# Designing a minibinder for a DUF5018 domain-containing protein

The target is a DUF5018 domain-containing protein from Bacteroidota.

Target sequence: MENIKIQFGFLFVILVSLYSCEPRIEMDMSQWGDNSLITNVQIMKLETQDGVKLEEYYVDETTLTGTRRVVVSSGAAVVDETAQTVIVNLMAGETITGLAFLIYHYGTKVEPLNDAPTAGIIGDLSTGPYTYRVHSADGSHTDWTITVNQL

Starting binder: QKEKAFDRMIYRILKVYEKEKVELPQWIVDLFAQYFSGKITYEQARELIRDFYEEVARQYGIELEQ

All structures and binding changes described here are computed by a model, not measured.

## Variant 1

How does L31->E + D51->Y + R58->N compare with the starting binder?

Prediction: Computed binding goes down sharply, and the starting binder remains the incumbent, the best design so far. Binder L31 originally rests against target W32, D51 forms a salt bridge with target K109, and R58 lies along target T118, G120 and I121 while hydrogen-bonding to the A119 backbone. The model cannot place the variant reliably. Putting a charge beside tryptophan, breaking the salt bridge or shortening the arginine could each be responsible.

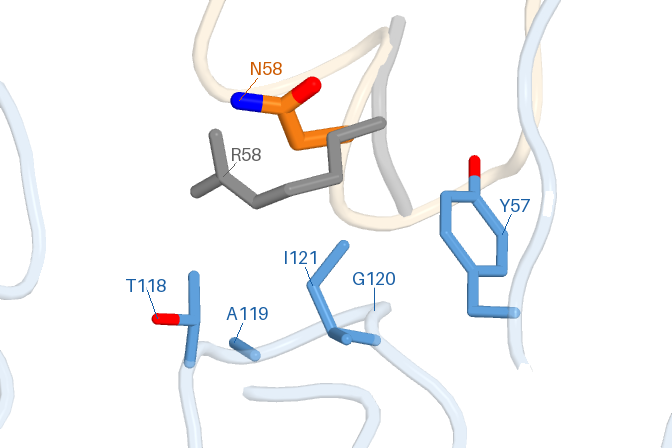
R58->N overlaid on the earlier pose near target T118 to I121, with the old side chain gray, the new one orange and target residues blue. These views use one predicted model apiece and draw its polar contacts as dashes; some don't hold up in repeat predictions, and the text doesn't count them.

## Variant 2

What does D30->G + E63->P do?

Prediction: Predicted affinity rises, making this the incumbent. In the binder's second helix, D30 leans on target W32, whereas glycine only grazes it. In the tail, proline gives up E63's contact with target E61. Removing acids from beside an aromatic ring and another acid may help, though neither substitution is tested alone.

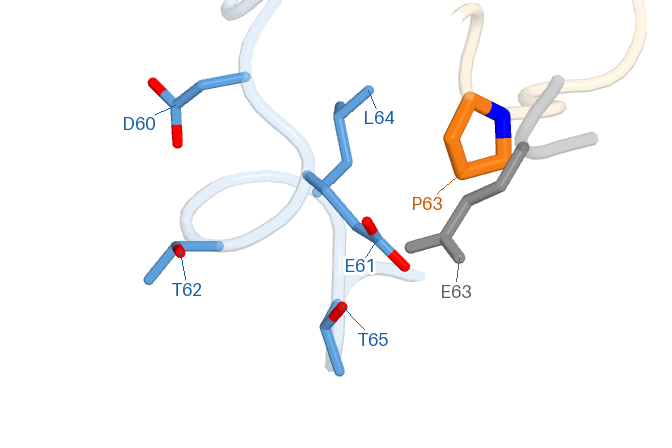
E63->P near target D60, E61 and T62.

## Variant 3

How does E23->F + D51->W fare?

Prediction: It ranks far lower. The incumbent's loop residue E23 hydrogen-bonds to target Y106, and D51 pairs with target K109. Neither aromatic replacement can reproduce a carboxylate's interactions, which may explain why no dependable complex emerges.

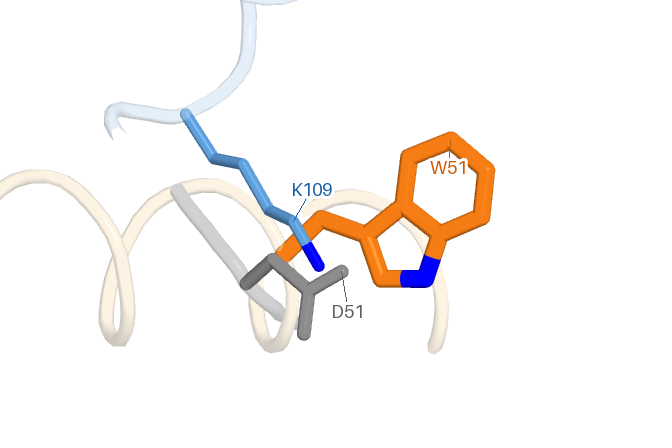
D51->W overlaid on the earlier pose beside target K109.

## Variant 4

What follows from Q34->A + K39->E + E55->K?

Prediction: The variant is much less likely to bind, by the model, and its placement is uncertain. Binder Q34 touches target M27, and K39 brushes target I25. E55, in the third helix, does more, hydrogen-bonding to target H105 and the V110 backbone while lying against K109. Reversing its charge beside that lysine is the likeliest cause.

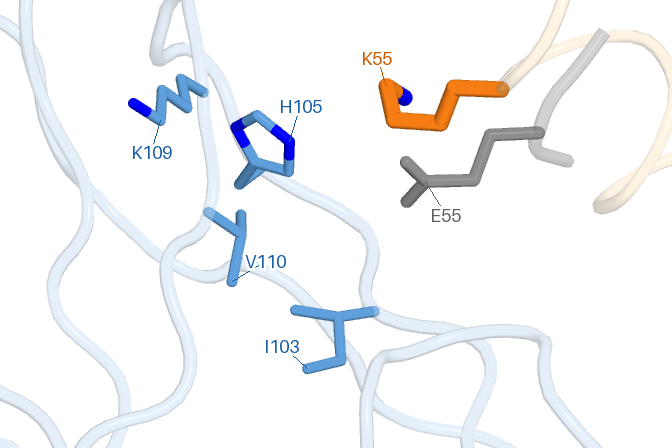
E55->K among target H105, K109 and V110.

## Variant 5

Where does W27->T + G30->Y + L48->Y rank?

Prediction: Far below the incumbent, with no trustworthy pose. Binder W27, in the second helix, nestles among target M29, W32, G107, T108 and A137 and hydrogen-bonds to the G107 backbone. Threonine is probably too small to fill that space. The new tyrosines could also crowd target W32 and M27, the neighbors of binder G30 and L48.

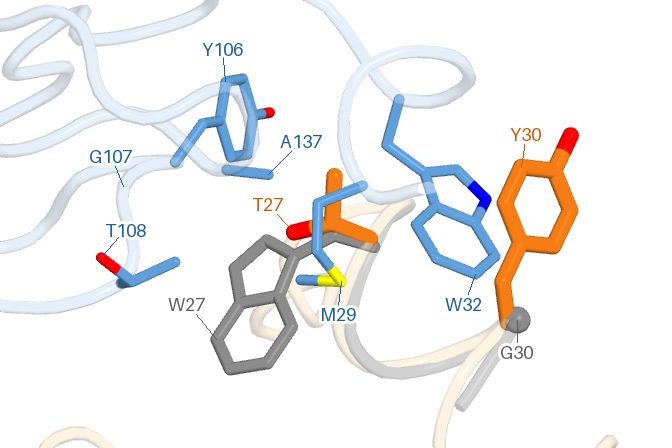
W27->T + G30->Y overlaid on the earlier pose near target M29, W32 and G107.

## Variant 6

What is the effect of G30->D + A45->L?

Prediction: Predicted affinity falls steeply, and the model finds no convincing arrangement. Binder G30 only skims target W32, and A45 has no lasting target contact. Since the starting binder accommodates D30, suspicion falls on the larger leucine, which might disturb packing between the binder's own helices.

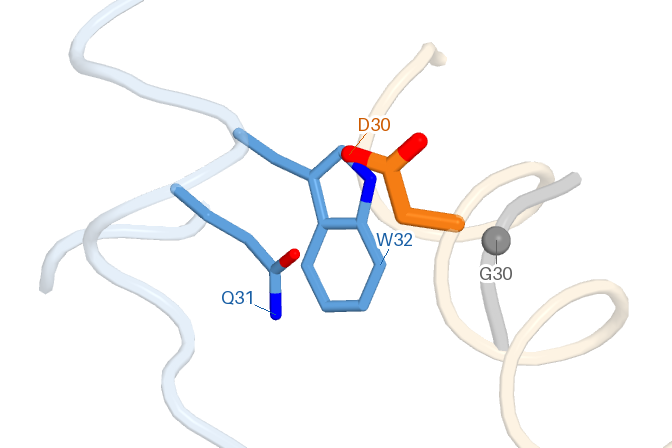
G30->D overlaid on the earlier pose beside target Q31 and W32.

## Variant 7

How does the model judge W27->F + D51->E + V56->F?

Prediction: Computed binding goes down. Binder F27 still meets target M29, W32 and T108, but loses A137 and G107, including the hydrogen bond that phenylalanine cannot donate. E51 keeps the salt bridge to target K109, and position 56 stays off the interface. As the binder shifts, its Y60 bonds to target Y104, its I62 meets target Y57, and its Q59 loses a bond to target R69. The smaller ring plausibly makes a poorer anchor.

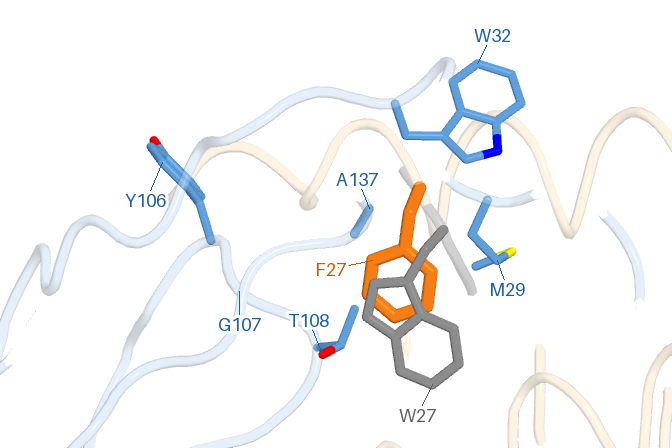
W27->F among target M29, W32, G107 and T108.

## Variant 8

What happens with F52->Y + E55->K in the third helix?

Prediction: It ranks much lower and cannot be positioned with confidence. Binder F52 has only marginal contact with target G107 and T108, while E55 bonds to target H105 and V110. As in variant 4, lysine cannot accept those hydrogen bonds and would bring positive charge toward target K109, so it is the stronger suspect.

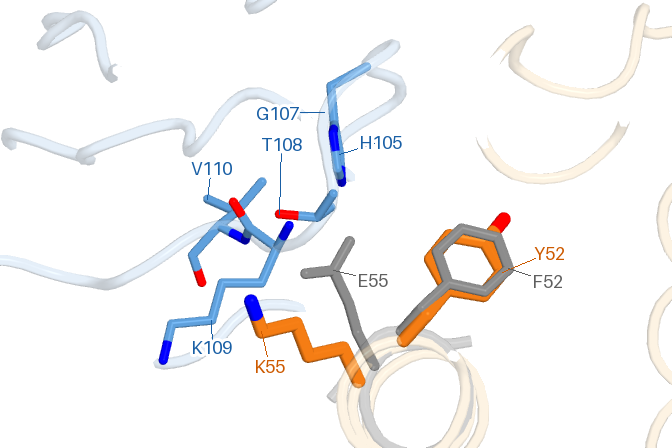
F52->Y + E55->K overlaid on the earlier pose near target H105, T108 and K109.

## Variant 9

How does E23->S + W27->Y + P63->K compare?

Prediction: Binding becomes far less likely, by the model, and the pose is unresolved. Serine may be too short for binder E23's bond to target Y106. Tyrosine is aromatic, but its hydroxyl sits differently from the tryptophan NH that can reach target G107. Binder P63 has no regular partner to lose.

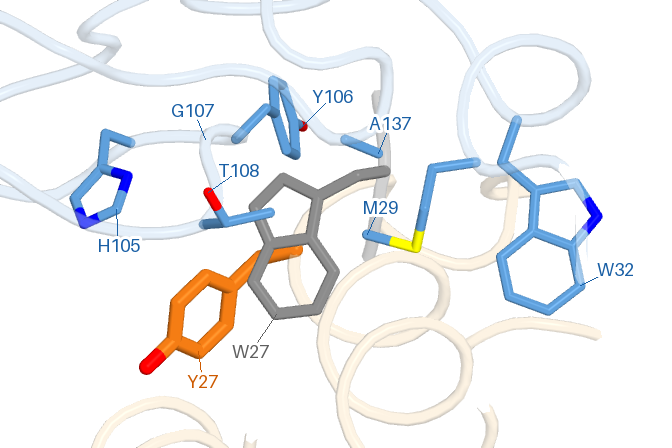
W27->Y near target W32, Y106 and G107.

## Variant 10

What does P25->K + D51->E change?

Prediction: Computed binding drops a long way, leaving no reliable complex. Binder P25 sits against target Y106 just before the second helix. Because E51 can still pair with target K109 in variant 7, the more probable cause is trading proline's rigid ring for a flexible, charged chain.

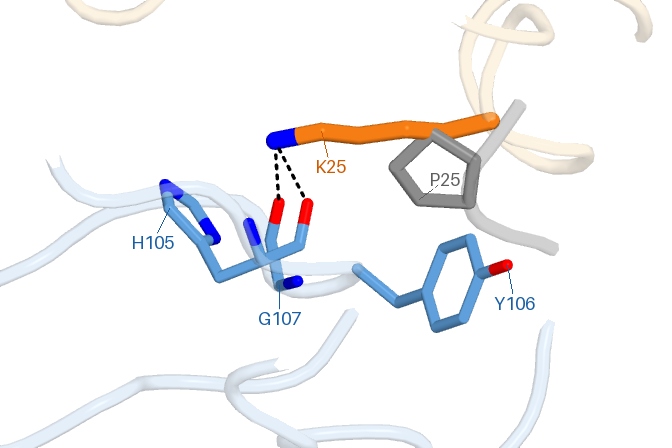
P25->K beside target H105, Y106 and G107.

## Variant 11

What comes of W27->L + K39->I + Q59->Y?

Prediction: Predicted affinity falls heavily, and the binder finds no clear seat. Leucine lacks W27's broad ring and its donor for target G107. Binder Q59 contacts target L102 and A119 and hydrogen-bonds with target R69 and the I103 backbone, a fit tyrosine may be too bulky to keep. Binder K39 has just a glancing contact with target I25 at stake.

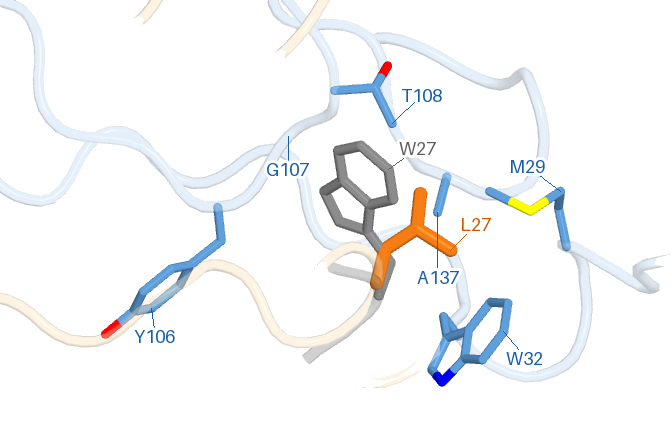
W27->L overlaid on the earlier pose among target M29, W32 and T108.

## Variant 12

How does E3->V + W27->G + D51->L perform?

Prediction: It ranks well below the incumbent, by a large margin. Binder E3, in the first helix, makes no sustained target contact. Glycine, however, removes the whole side chain that lies against target M29 and W32, and leucine cannot form a salt bridge with target K109. Either loss could account for the undetermined pose.

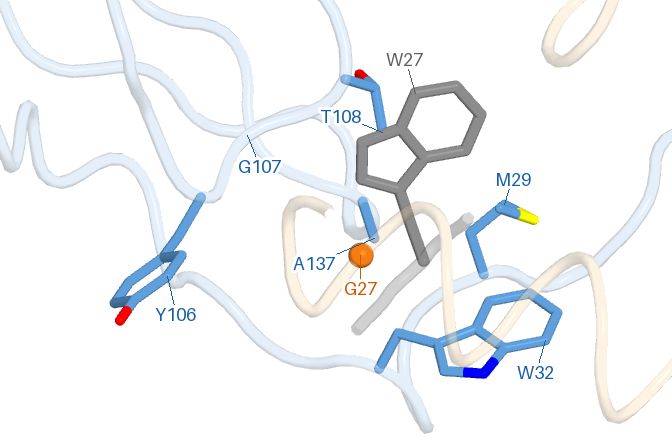
W27->G near target M29, W32 and A137.

## Variant 13

What is the result of F52->Y + Y60->N + E65->V?

Prediction: Computed binding goes down drastically, with no credible placement. The incumbent's contacts offer little explanation: binder F52 grazes target G107 and T108, Y60 brushes target R69 and Y104, and E65 holds nothing consistently. Losing the ring at the end of the third helix might weaken the binder's own packing.

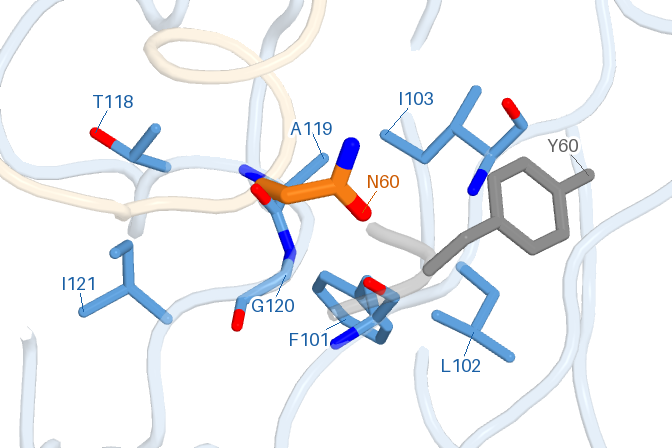
Y60->N overlaid on the earlier pose near target L102, I103 and A119.

## Variant 14

Where does V22->W + F52->H stand?

Prediction: About level with the incumbent, which stays. Binder W22 rests on target Y104 as valine does, and H52 is as peripheral to target G107 and T108 as phenylalanine. The pose moves, and binder E20 and Y60 gain hydrogen bonds to Y104. This loop site appears to have room for a large ring without a net benefit.

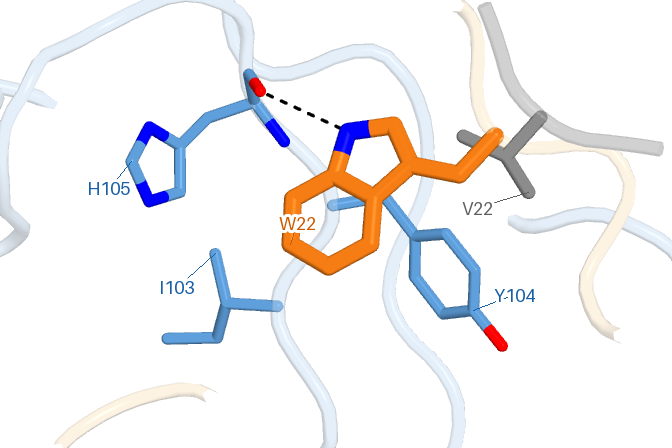
V22->W beside target I103, Y104 and H105.

## Variant 15

What does the model make of Q26->M + K39->W + R58->T?

Prediction: Predicted affinity is essentially unchanged, so the incumbent is retained. Binder W39 settles against target I25 with a backbone-to-backbone hydrogen bond, T58 keeps target I121 but loses T118, and position 26 still just skims target W32. In the shifted pose, target R69 gains a salt bridge to binder E20 but loses its bond to Q59, while binder G38 and Y60 reach target R24 and Y57. Gains and losses may cancel.

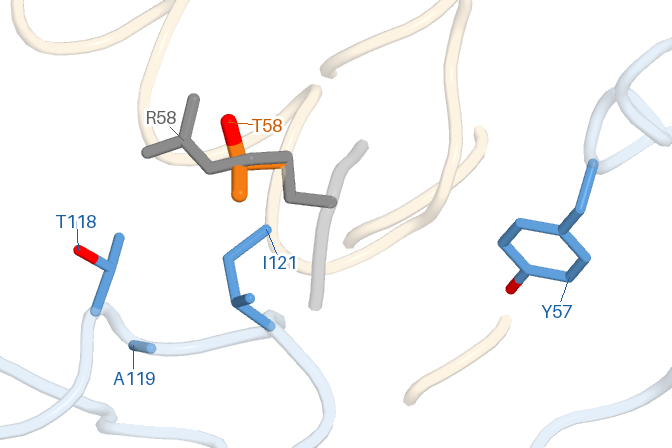
R58->T near target T118, A119 and I121.

## Variant 16

How does P25->V + W27->S + E55->M turn out?

Prediction: The variant is far less likely to bind, by the model, which settles on no pose. The substitutions remove the proline against target Y106, the tryptophan beside target W32 and the carboxylate bonded to target H105. Methionine has roughly glutamate's reach but is a poor hydrogen-bond acceptor. The individual costs cannot be separated.

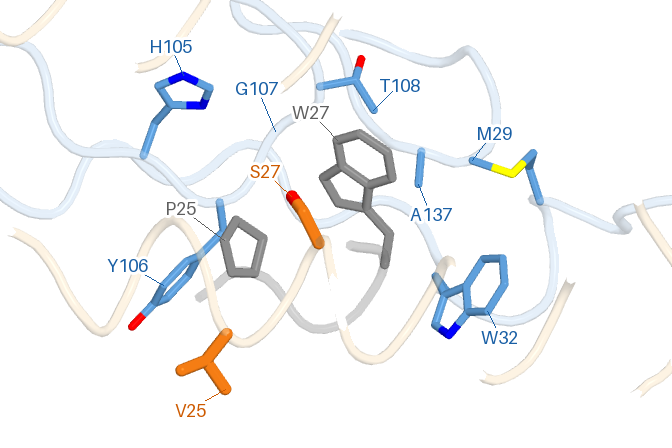
P25->V + W27->S overlaid on the earlier pose near target W32, Y106 and G107.

## Variant 17

What follows from I28->A + I62->L + L64->I?

Prediction: It ranks higher and becomes the incumbent. None of these positions, in the second helix and tail, touches the target steadily before or after, so the effect is presumably indirect. The binder repositions: Q34 moves from target M27 to I25, and K39 forms a backbone-to-backbone hydrogen bond with I25. Meanwhile, binder L48 leaves target M27, and E55 stops packing against target V110.

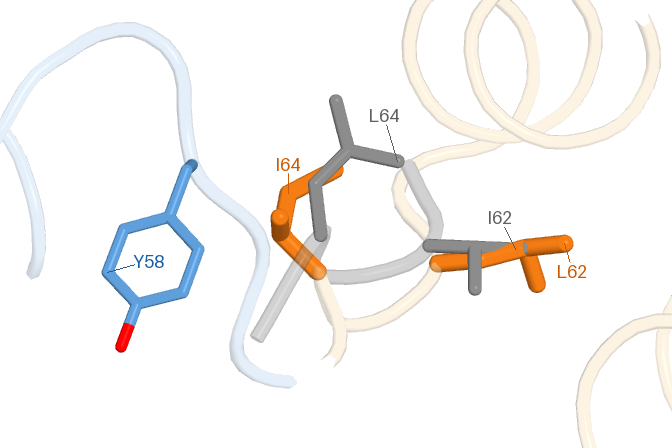
I62->L + L64->I near target Y58, with the old binder overlaid on the new pose.

## Variant 18

What does Q26->F + G30->I + F36->L do in the second helix?

Prediction: Computed binding goes down markedly. Binder I30 now presses against target W32, F26 loses the faint contact glutamine has there, and position 36 remains away from the target. The pose shifts, with binder W27 bonding to the target's Y106 backbone but leaving M29. Bulk at 30 may unseat the tryptophan, or losing F36 may loosen the binder's fold.

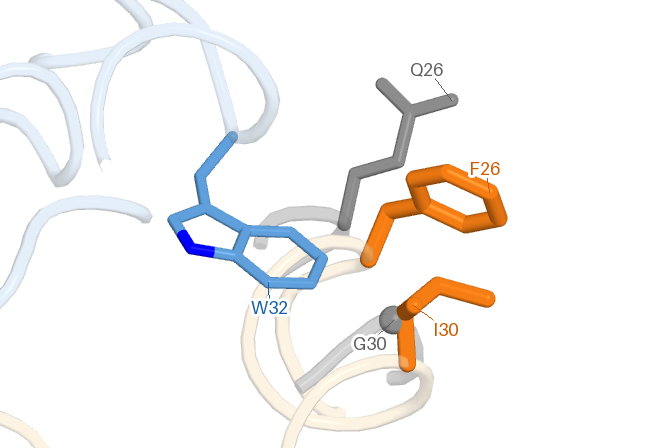
Q26->F + G30->I beside target W32.

## Variant 19

How does D7->L + Q26->L + F52->Y fare?

Prediction: Predicted affinity rises, and this variant takes over as incumbent. Binder L7 stays clear of the target, and L26, like glutamine, only brushes target W32. Y52 lightly touches target G107 and T108, where F52 has no steady contact, and binder E55 regains packing against target K109 and V110. These modest changes do not single out a cause, but they show that Y52, also present in variants 8 and 13, is tolerated in this setting.

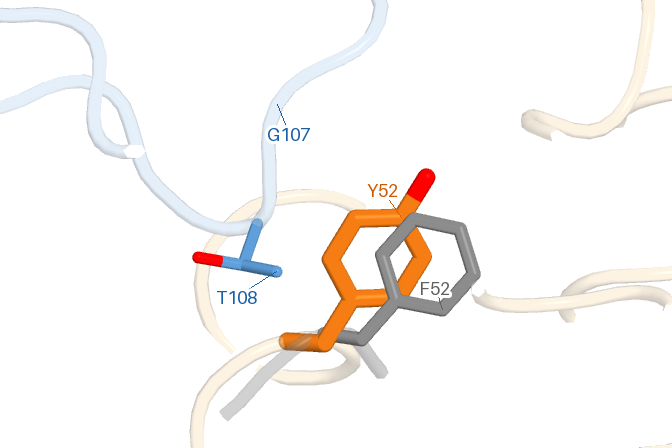
F52->Y beside target G107 and T108.

## The final design

Variant 19 is the best overall, combining its substitutions with those of variants 2 and 17. It ranks far higher than the starting binder, and the model is confident in its interface.

Final binder: QKEKAFLRMIYRILKVYEKEKVELPLWAVGLFAQYFSGKITYEQARELIRDYYEEVARQYGLPIEQ

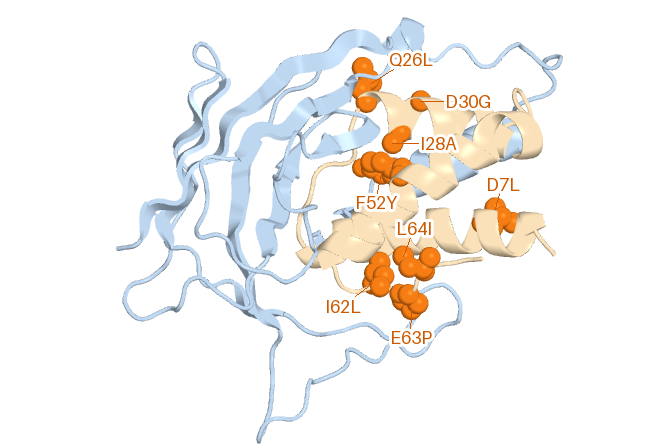
The final complex, with the target pale blue, the binder pale orange and side chains that differ from the start as orange spheres.

## What this target wants

The predictions favor tryptophan at binder position 27, packed among target M29, W32, T108 and A137 and bonded to the G107 backbone. Every variant replacing it ranks lower, though each carries other substitutions. They also favor E55, accepting hydrogen bonds from target H105 and V110, and the pair E23 and P25 against target Y106. An acid at 51 appears preferable near target K109, although that salt bridge is not among the final contacts.

Around these binder residues, the final model places hydrophobic L31, I40 and L48 against the patch formed by target I25, M27, M29 and W32. Binder Q59 bonds to the target's I103 backbone, Y60 rests on target R69 and L102, and K19 and E20 form salt bridges with target E56 and R69. Binder positions 22, 39 and 58 seem more permissive.

The predictions argue against shrinking W27, placing lysine at 55 or adding bulk at 30 or 45, with the caveat that no substitution is tested alone. They favor keeping the central contacts intact and adjusting the positions around them, since every predicted gain comes from residues at the edge of the interface or outside it.